Scientist: What surface of the target does this minibinder cover?

Colleague: The target is an 8-oxo-dGTP diphosphatase from Cystobacterineae. The binder lies across several strands bearing hydrophobic side chains, the neighbouring loops and a short, charged stretch of helix. Structures and binding effects alike come from computation, not measurement.

Scientist: Here are the sequences.

Target: MARRHIRVVGAMLQNAEGRYLITQRPPKATLPLLWEFPGGRVEEAESDEEALAREIREEMGVEVEVLEQALHTHHEYPSYDIDFRVYRCRLASPESEIKHLRVHDHCWVKLEDMSKYQFPDADAKTLAKLLGLEA

Starting binder: MRLRRLTRDEILREPASGDERPVRQFLANQPAYSDEDGNYYYLDAEGEPVLEIPRDATADQALDILVDSGDSRLLEEFAEGAEVAEEEAQ

Computed backbone of the complex, before any changes:
């Protein structure tokens, strides 16, 4: 039985004022109304950059420039290998063009203000690791 | 169907096999509900079930469900949540 390799990517999408884009999960989803960094699963034959661009386009209708990888974690299970990677990004579209296509809302938030928003536990752990990087 | 919100302690109190432990930690890290048979549910904002994890699911069985759901956030919550549980058990 072949093992499956799952790749998930996320974006640390920062604007010129140093604020990060977070998006709110839809009310009909699991973990409803929690906040998260944009991203999603990499599809077959996509690069990580192609997947992030596609996900952000699908979620908000805007274009992004994908920069360097900021974080990578790997997990193994009997039938699965799972990789998570976070990339620094910036918009290639004006912020005024953001639409709420697959997200409930969005906010541009300074890193020190992130505690004002509720995140799933994994995003909170990612944020803590990234805070160590932003010193 | 009657669903009851579970606490972290309730989820983690029962013995679990090594294959079930990542699932227990995943369930314990987020609001989860159970039915009378012990199956686990996640609800949308209006209280409607949107995901079910069977009682006694192994990590692979839970991952099959999460992959089929198409919700990549839950995959991250599953994998990273298990890591947190190991650290807390130390």
């Amino acid at each position: 039985m072949a093992r499956r390799h799952i790749r998930v990517v996320g974006a640390m999408l920062q604007n010129a004022e140093g604020r990060y884009l977070i998006t709110q999960r839809p009310p009909k989803a699991t973990l409803p109304l929690l906040w998260e960094f944009p991203g999603g699963r990499v599809e077959e034959a996509e690069s990580d950059e192609e997947a992030l661009a596609r996900e952000i386009r699908e979620e908000m209708g805007v274009e992004v420039e994908v920069l360097e990888q900021a974080l990578h974690t790997h997990h193994e299970y009997p039938s699965y290998d799972i990789d998570f990677r976070v990339y620094r990004c910036r918009l290639a579209s004006p912020e005024s063009e953001i639409k709420h296509l697959r997200v409930h809302d969005h906010c541009w938030v300074k890193l020190e203000d992130m505690s004002k928003y509720q995140f799933p536990d994994a995003d909170a752990k990612t944020l803590a690791k990234l805070l160590g990087l932003e010193a | 169907m009657r669903l009851r919100r579970l606490t972290r302690d309730e989820i983690l109190r029962e013995p679990a096999s090594g294959d079930e432990r990542p699932v227990r930690q995943f369930l314990a890290n987020q609001p989860a509900y159970s039915d009378e048979d012990g199956n686990y549910y996640y609800l949308d904002a209006e209280g409607e079930p949107v995901l079910e994890i069977p009682r006694d699911a192994t990590a692979d069985q839970a991952l099959d469900i999460l992959v089929d759901s198409g919700d990549s956030r839950l995959l991250e919550e599953f994998a990273e949540g298990a890591e947190v549980a190991e650290e807390e058990a130390q």

With that binder as the template, what does Asp60→Glu do?

Colleague: The modelled interaction is essentially unchanged. In helix 3, either acid hydrogen-bonds to the side chain and backbone of target Ser79, so the extra length appears tolerable.

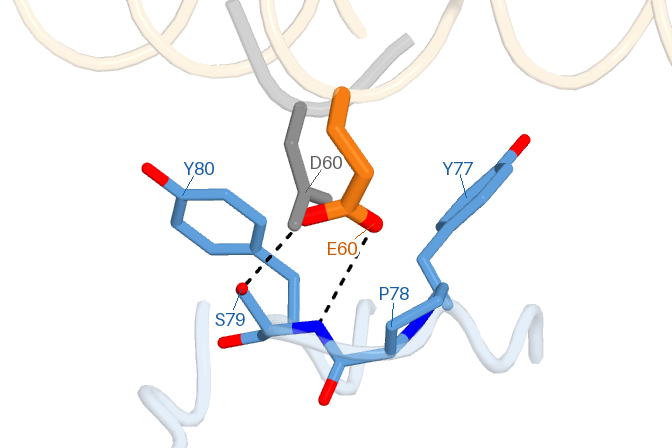
Asp60→Glu near target Pro78 and Ser79, with the old side chain gray, the new one orange and target residues blue. In every panel, a dashed line is a polar contact in that particular model; the text goes by what most predictions agree on, which may be fewer bonds.

Scientist: And Glu77→Asp + Glu80→Ala, in helix 4?

Colleague: No real predicted difference. The shorter Asp77 gives up contact with target Pro120 and Ala122 and sits near the like-charged Asp123, while Ala80 loses the hydrogen bond to target Thr73. Those contacts seem dispensable here.

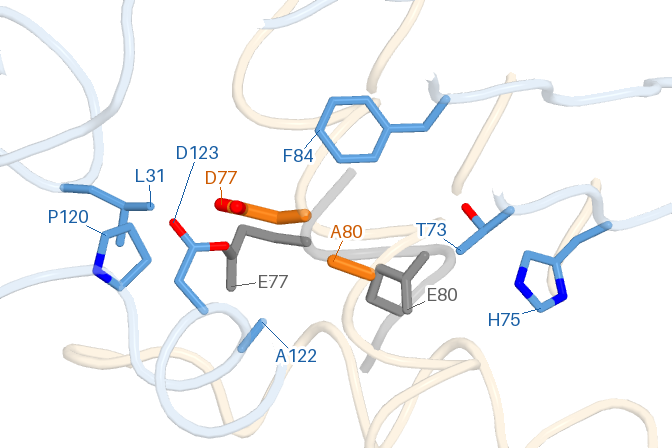
Glu77→Asp + Glu80→Ala with target Thr73, Pro120, Ala122 and Asp123.

Scientist: What about Leu75→Tyr?

Colleague: It underperforms in silico. Leucine in helix 4 rests against target Ile6, and tyrosine reaches Val8 as well. Despite the added contact, a bulky ring with a hydroxyl may fit this hydrophobic patch poorly.

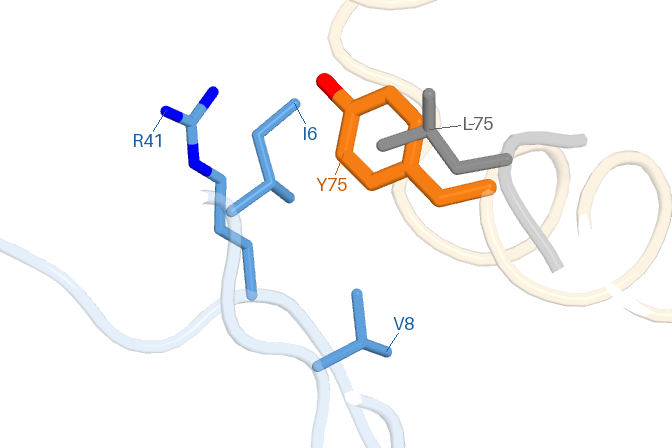
Leu75→Tyr beside target Ile6, Val8 and Arg41.

Scientist: How does Leu43→Ile + Asp60→Glu fare?

Colleague: It is level with the template in silico. Either side chain at position 43, in strand 2, only grazes the target loop around Ala29 and Pro32, and Glu60 again keeps the hydrogen bonds to target Ser79.

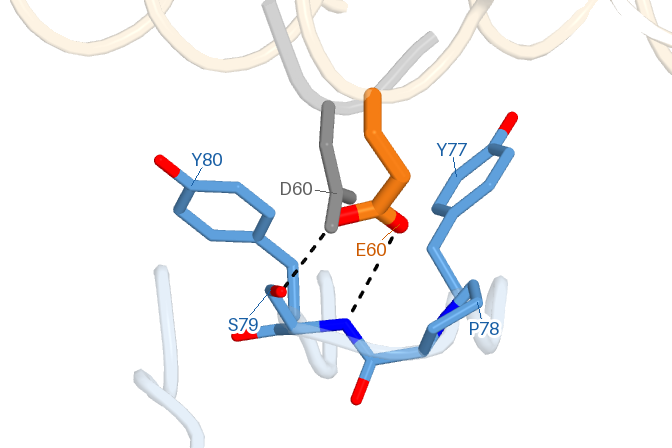
Asp60→Glu, one of this mutant's mutations, near target Pro78 and Ser79.

Scientist: What happens with Leu63→Trp + Glu80→Gly?

Colleague: The modelled interaction gets weaker. Tryptophan in helix 3 meets the same target Tyr77, Tyr80 and Ile82 as leucine, while glycine loses the contacts with target Thr73 and Ala122. Since the mutant with Ala80 held level, I suspect tryptophan's bulk or glycine's tendency to loosen a helix.

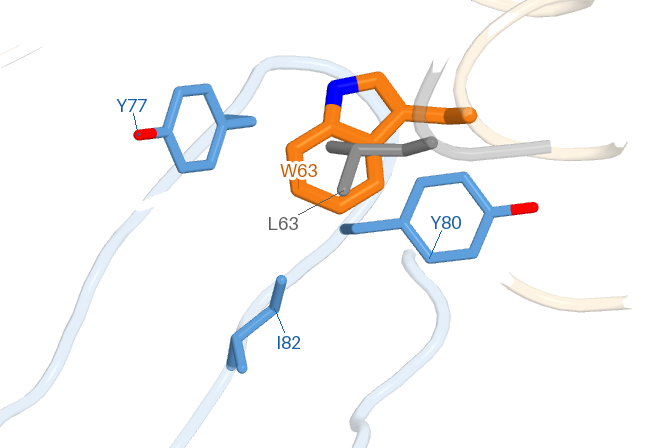
Leu63→Trp against target Tyr77, Tyr80 and Ile82.

Scientist: And Arg73→Gln + Glu87→Arg?

Colleague: A predicted gain, and this mutant becomes the template. Arg73 in helix 4 formed salt bridges with target Glu36 and Asp123, but also lay against the positive Arg25. Glutamine stays beside Arg25, hydrogen-bonds to Asp123 and touches Pro120, so a neutral donor may suit these mixed charges. Position 87 goes from skimming target Lys125 to placing a like charge near it, which hardly explains a gain, but neither mutation appears alone.

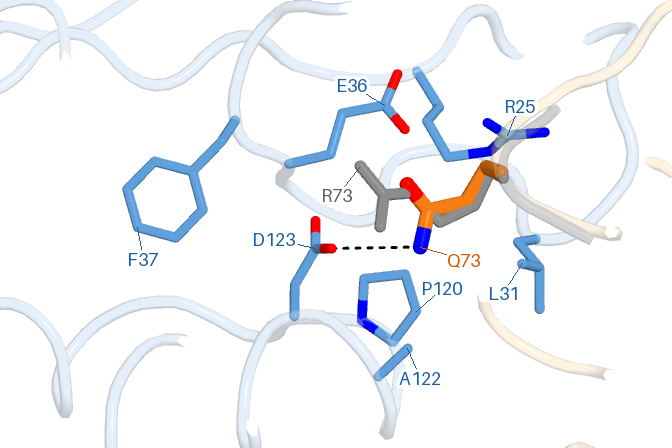
Arg73→Gln among target Arg25, Glu36, Pro120 and Asp123.

Scientist: What does Gly18→Ala do?

Colleague: It is expected neither to help nor to hurt. Neither residue, in helix 2, makes lasting contact with the target. Elsewhere, binder Leu75 shifts from target Ile6 to Phe84, Ala79 also meets Phe84, and Val67 touches target Tyr80.

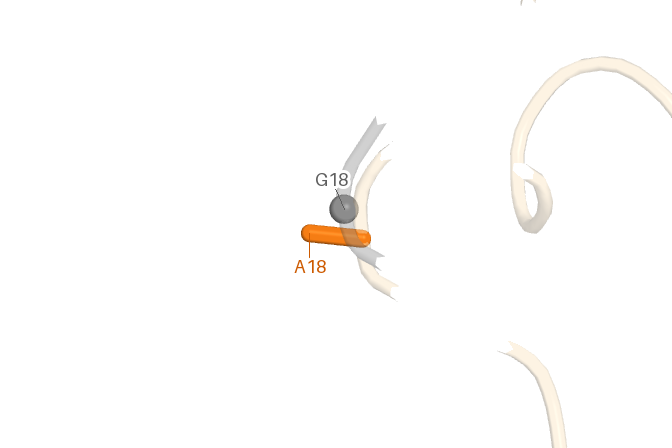
Gly18→Ala, with no target residue close enough to be drawn.

Scientist: And Tyr42→Leu?

Colleague: It outperforms the template in silico and is carried forward. Both side chains, in strand 2, lean on target Thr30. Leucine may sit more comfortably there, but the contacts don't explain the gain: the shifts elsewhere match those seen with Gly18→Ala, which made no difference.

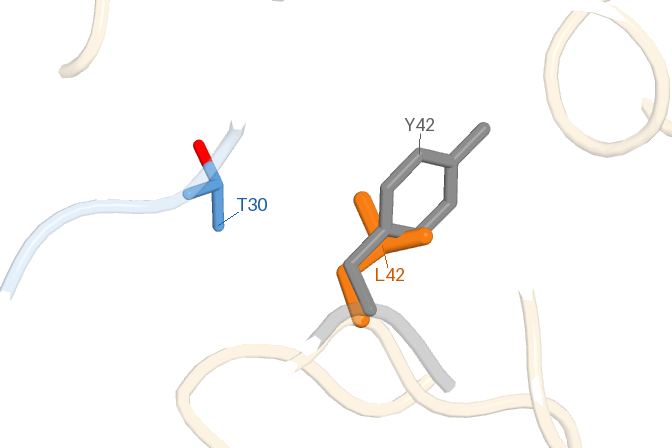
Tyr42→Leu beside target Thr30.

Scientist: How about Glu76→Ala + Ala82→Tyr?

Colleague: The prediction barely moves. In helix 4, Ala76 still touches target Phe84 and removes a negative charge near Asp123, while Tyr82 settles against target Tyr77, which alanine only brushed. Both look sensible chemically, yet bring no net benefit.

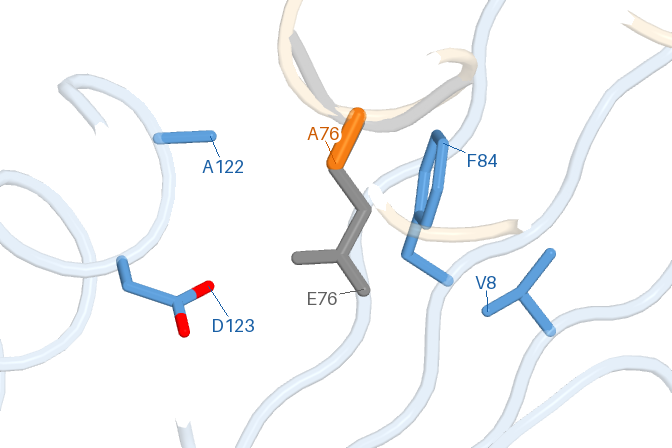
Glu76→Ala near target Phe84 and Asp123.

Scientist: What comes of Leu63→Met + Leu74→Trp?

Colleague: A large predicted loss. Methionine keeps target Tyr80 but trades Tyr77 for Ile82. Tryptophan in helix 4 hydrogen-bonds to target Thr30 but loses leucine's contact with Leu31. Binder Val67 and Leu75 also lose their aromatic partners, so the big ring may be disturbing the wider fit.

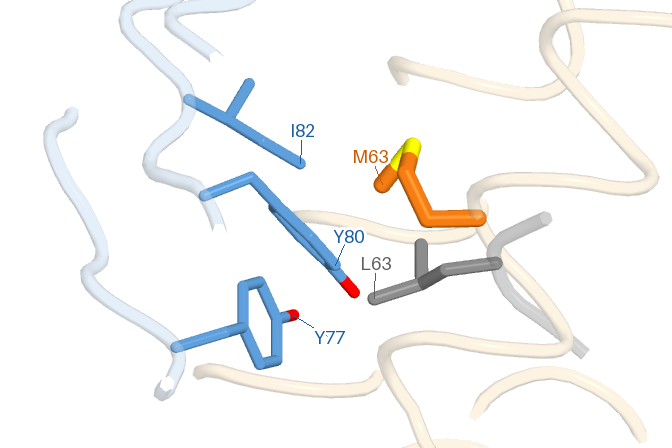
Leu63→Met with target Tyr77, Tyr80 and Ile82.

Scientist: And Val67→Ile + Leu75→Ala?

Colleague: The modelled interaction gets much weaker. Isoleucine in helix 3 keeps target Tyr80 and adds Ile6. Ala75 no longer reaches target Phe84, and binder Ala79 loses it too. A gap over the hydrophobic strands is a plausible cause, though isoleucine could contribute.

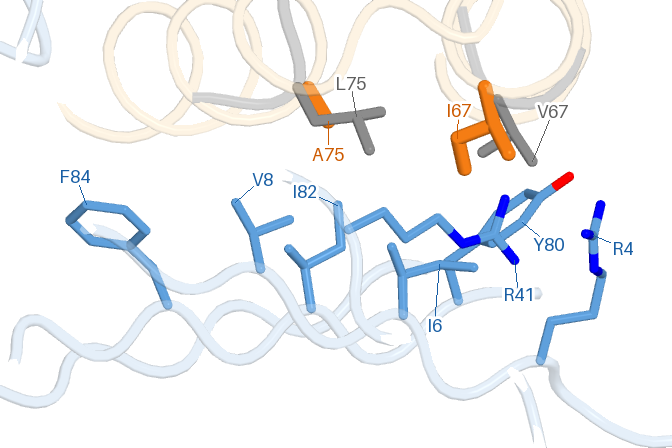
Val67→Ile + Leu75→Ala facing target Ile6, Tyr80, Ile82 and Phe84.

Scientist: What about Leu63→Met + Ala79→Leu?

Colleague: That pair is expected to hurt. Methionine again gives up target Tyr77 for Ile82, while Leu79 in helix 4 keeps His75 but exchanges Phe84 for Ile82. They may crowd one another there. The predicted loss is smaller than with Leu63→Met + Leu74→Trp, hinting that tryptophan added its own cost.

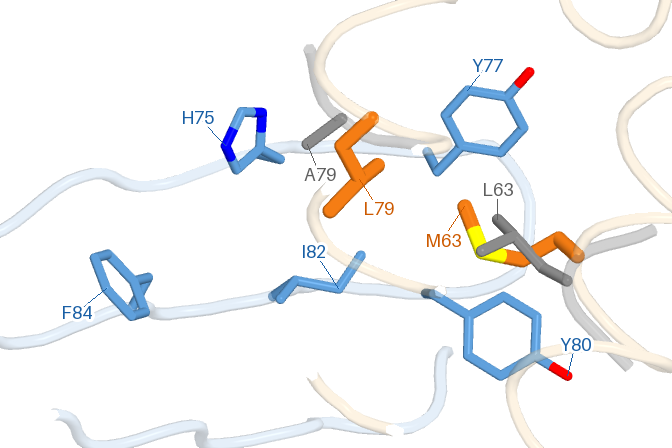
Leu63→Met + Ala79→Leu around target His75, Tyr77, Ile82 and Phe84.

Scientist: And Ala79→Asn?

Colleague: It matches the template in silico. Asparagine leaves target His75 and Phe84, but hydrogen-bonds to Tyr77 and the backbone of Ile82. Those bonds may offset the lost packing.

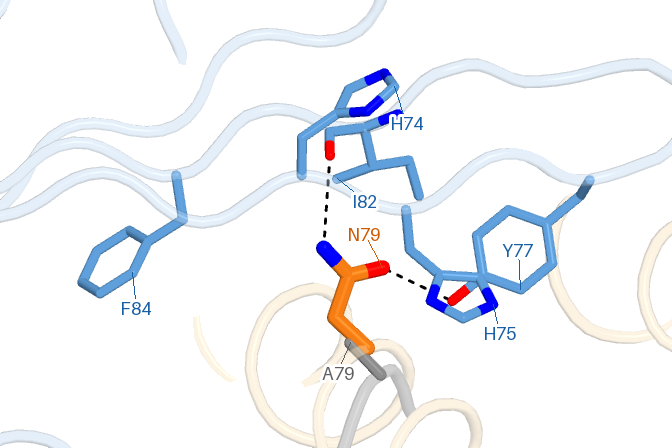
Ala79→Asn with target His75, Tyr77, Ile82 and Phe84.

Scientist: How does Glu76→Leu + Glu80→Ile do?

Colleague: It is a predicted loss. Leu76 keeps target Phe84 and adds Val8. Ile80 moves from target Ala122 and Lys125 to Phe84 and Leu127, giving up the template's salt bridge with Lys125. Binder Gln73 also parts from target Arg25. Two greasy side chains together may unsettle helix 4.

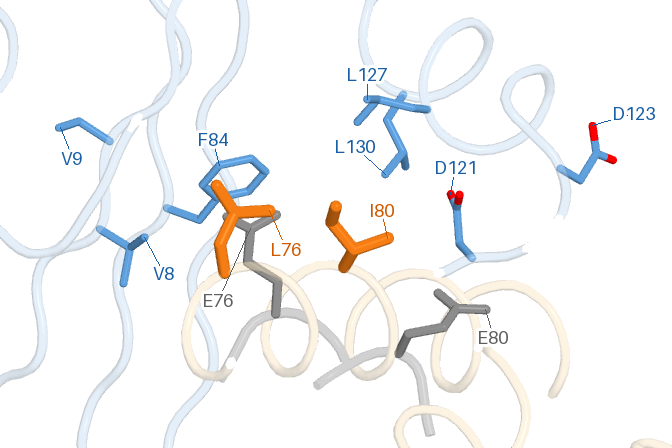
Glu76→Leu + Glu80→Ile near target Val8, Phe84 and Leu127.

Scientist: And Asp64→Phe + Leu75→Phe?

Colleague: This mutant underperforms in silico. Phe64 in helix 3 cannot make aspartate's hydrogen bond to target Tyr80 and hardly meets it. Phe75 spreads over target Ile6, Val8 and Phe84. Either could be responsible, though Leu75→Tyr also suggests a ring is unwelcome there.

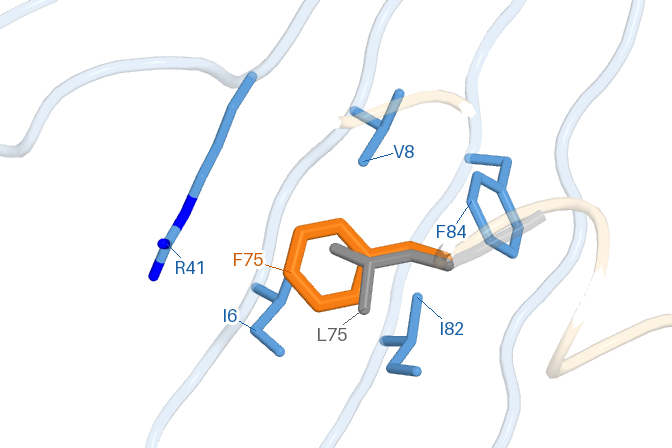
Leu75→Phe over target Ile6, Val8 and Phe84.

Scientist: What does Ser72→Pro + Glu76→Val do?

Colleague: The modelled interaction stays about the same. Proline, often tolerated at the start of a helix, keeps target Gly40 and swaps Val8 for Arg41. Val76 picks up Val8, keeps Phe84 and removes the charge near Asp123. Binder Glu80 loses its salt bridge here too, so that bridge seems inessential.

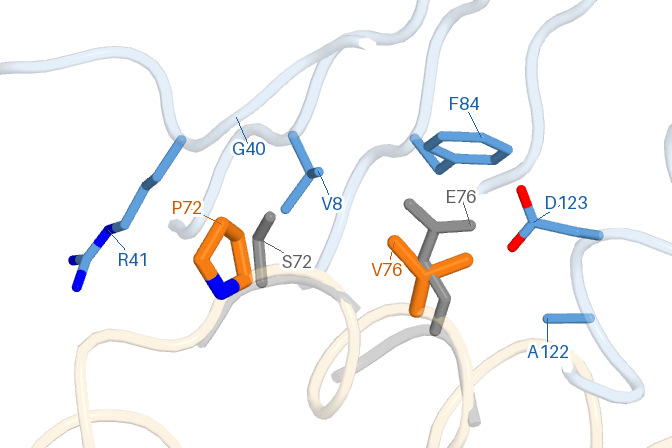
Ser72→Pro + Glu76→Val with target Val8, Gly40, Arg41 and Phe84.

Scientist: Which design comes out best overall?

Colleague: The one carrying Tyr42→Leu + Arg73→Gln + Glu87→Arg. It shows a large predicted gain over the start, and its interface is modelled with confidence.

Final binder: MRLRRLTRDEILREPASGDERPVRQFLANQPAYSDEDGNYYLLDAEGEPVLEIPRDATADQALDILVDSGDSQLLEEFAEGAEVAEREAQ

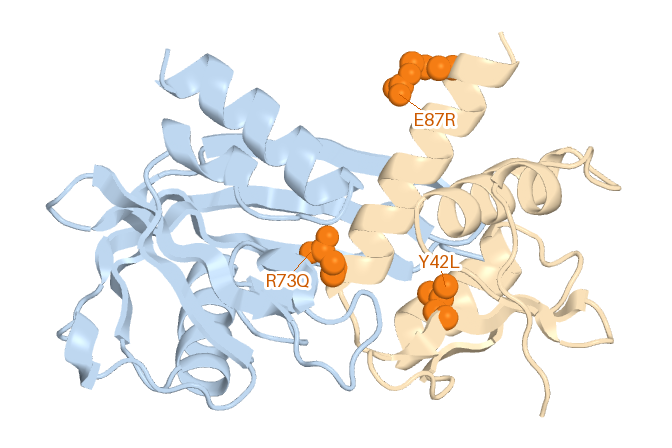
The final complex, with the target pale blue, the binder pale orange and side chains that differ from the start as orange spheres.

Scientist: So what does this target want from a binder?

Colleague: The predictions favor medium-sized aliphatic side chains on its hydrophobic surfaces: binder Leu63 against target Tyr77 and Tyr80, Val67 against Tyr80, Leu75 by Phe84, Leu74 against Thr30 and Leu31, and Leu42 on Thr30. Among these, only the preferences at 42 and 75 have support from single mutations.

Around that core, they favor keeping polar partners: aspartate or glutamate at binder position 60 for target Ser79, Asp64 for Tyr80 and Asp71 for Arg25, though the last is never varied. Neutral Gln73 between target Arg25 and Asp123 is favored in combination with Arg87. Position 79 accepts alanine or asparagine, and 76 tolerates alanine or valine in the pairs tried.

They argue against large rings at binder positions 63, 74 and 75, methionine at 63, shrinking Leu75, and making both 76 and 80 large and hydrophobic, with the caution that most of these come from paired mutations. Touching more of the target does not by itself make the predicted binding stronger.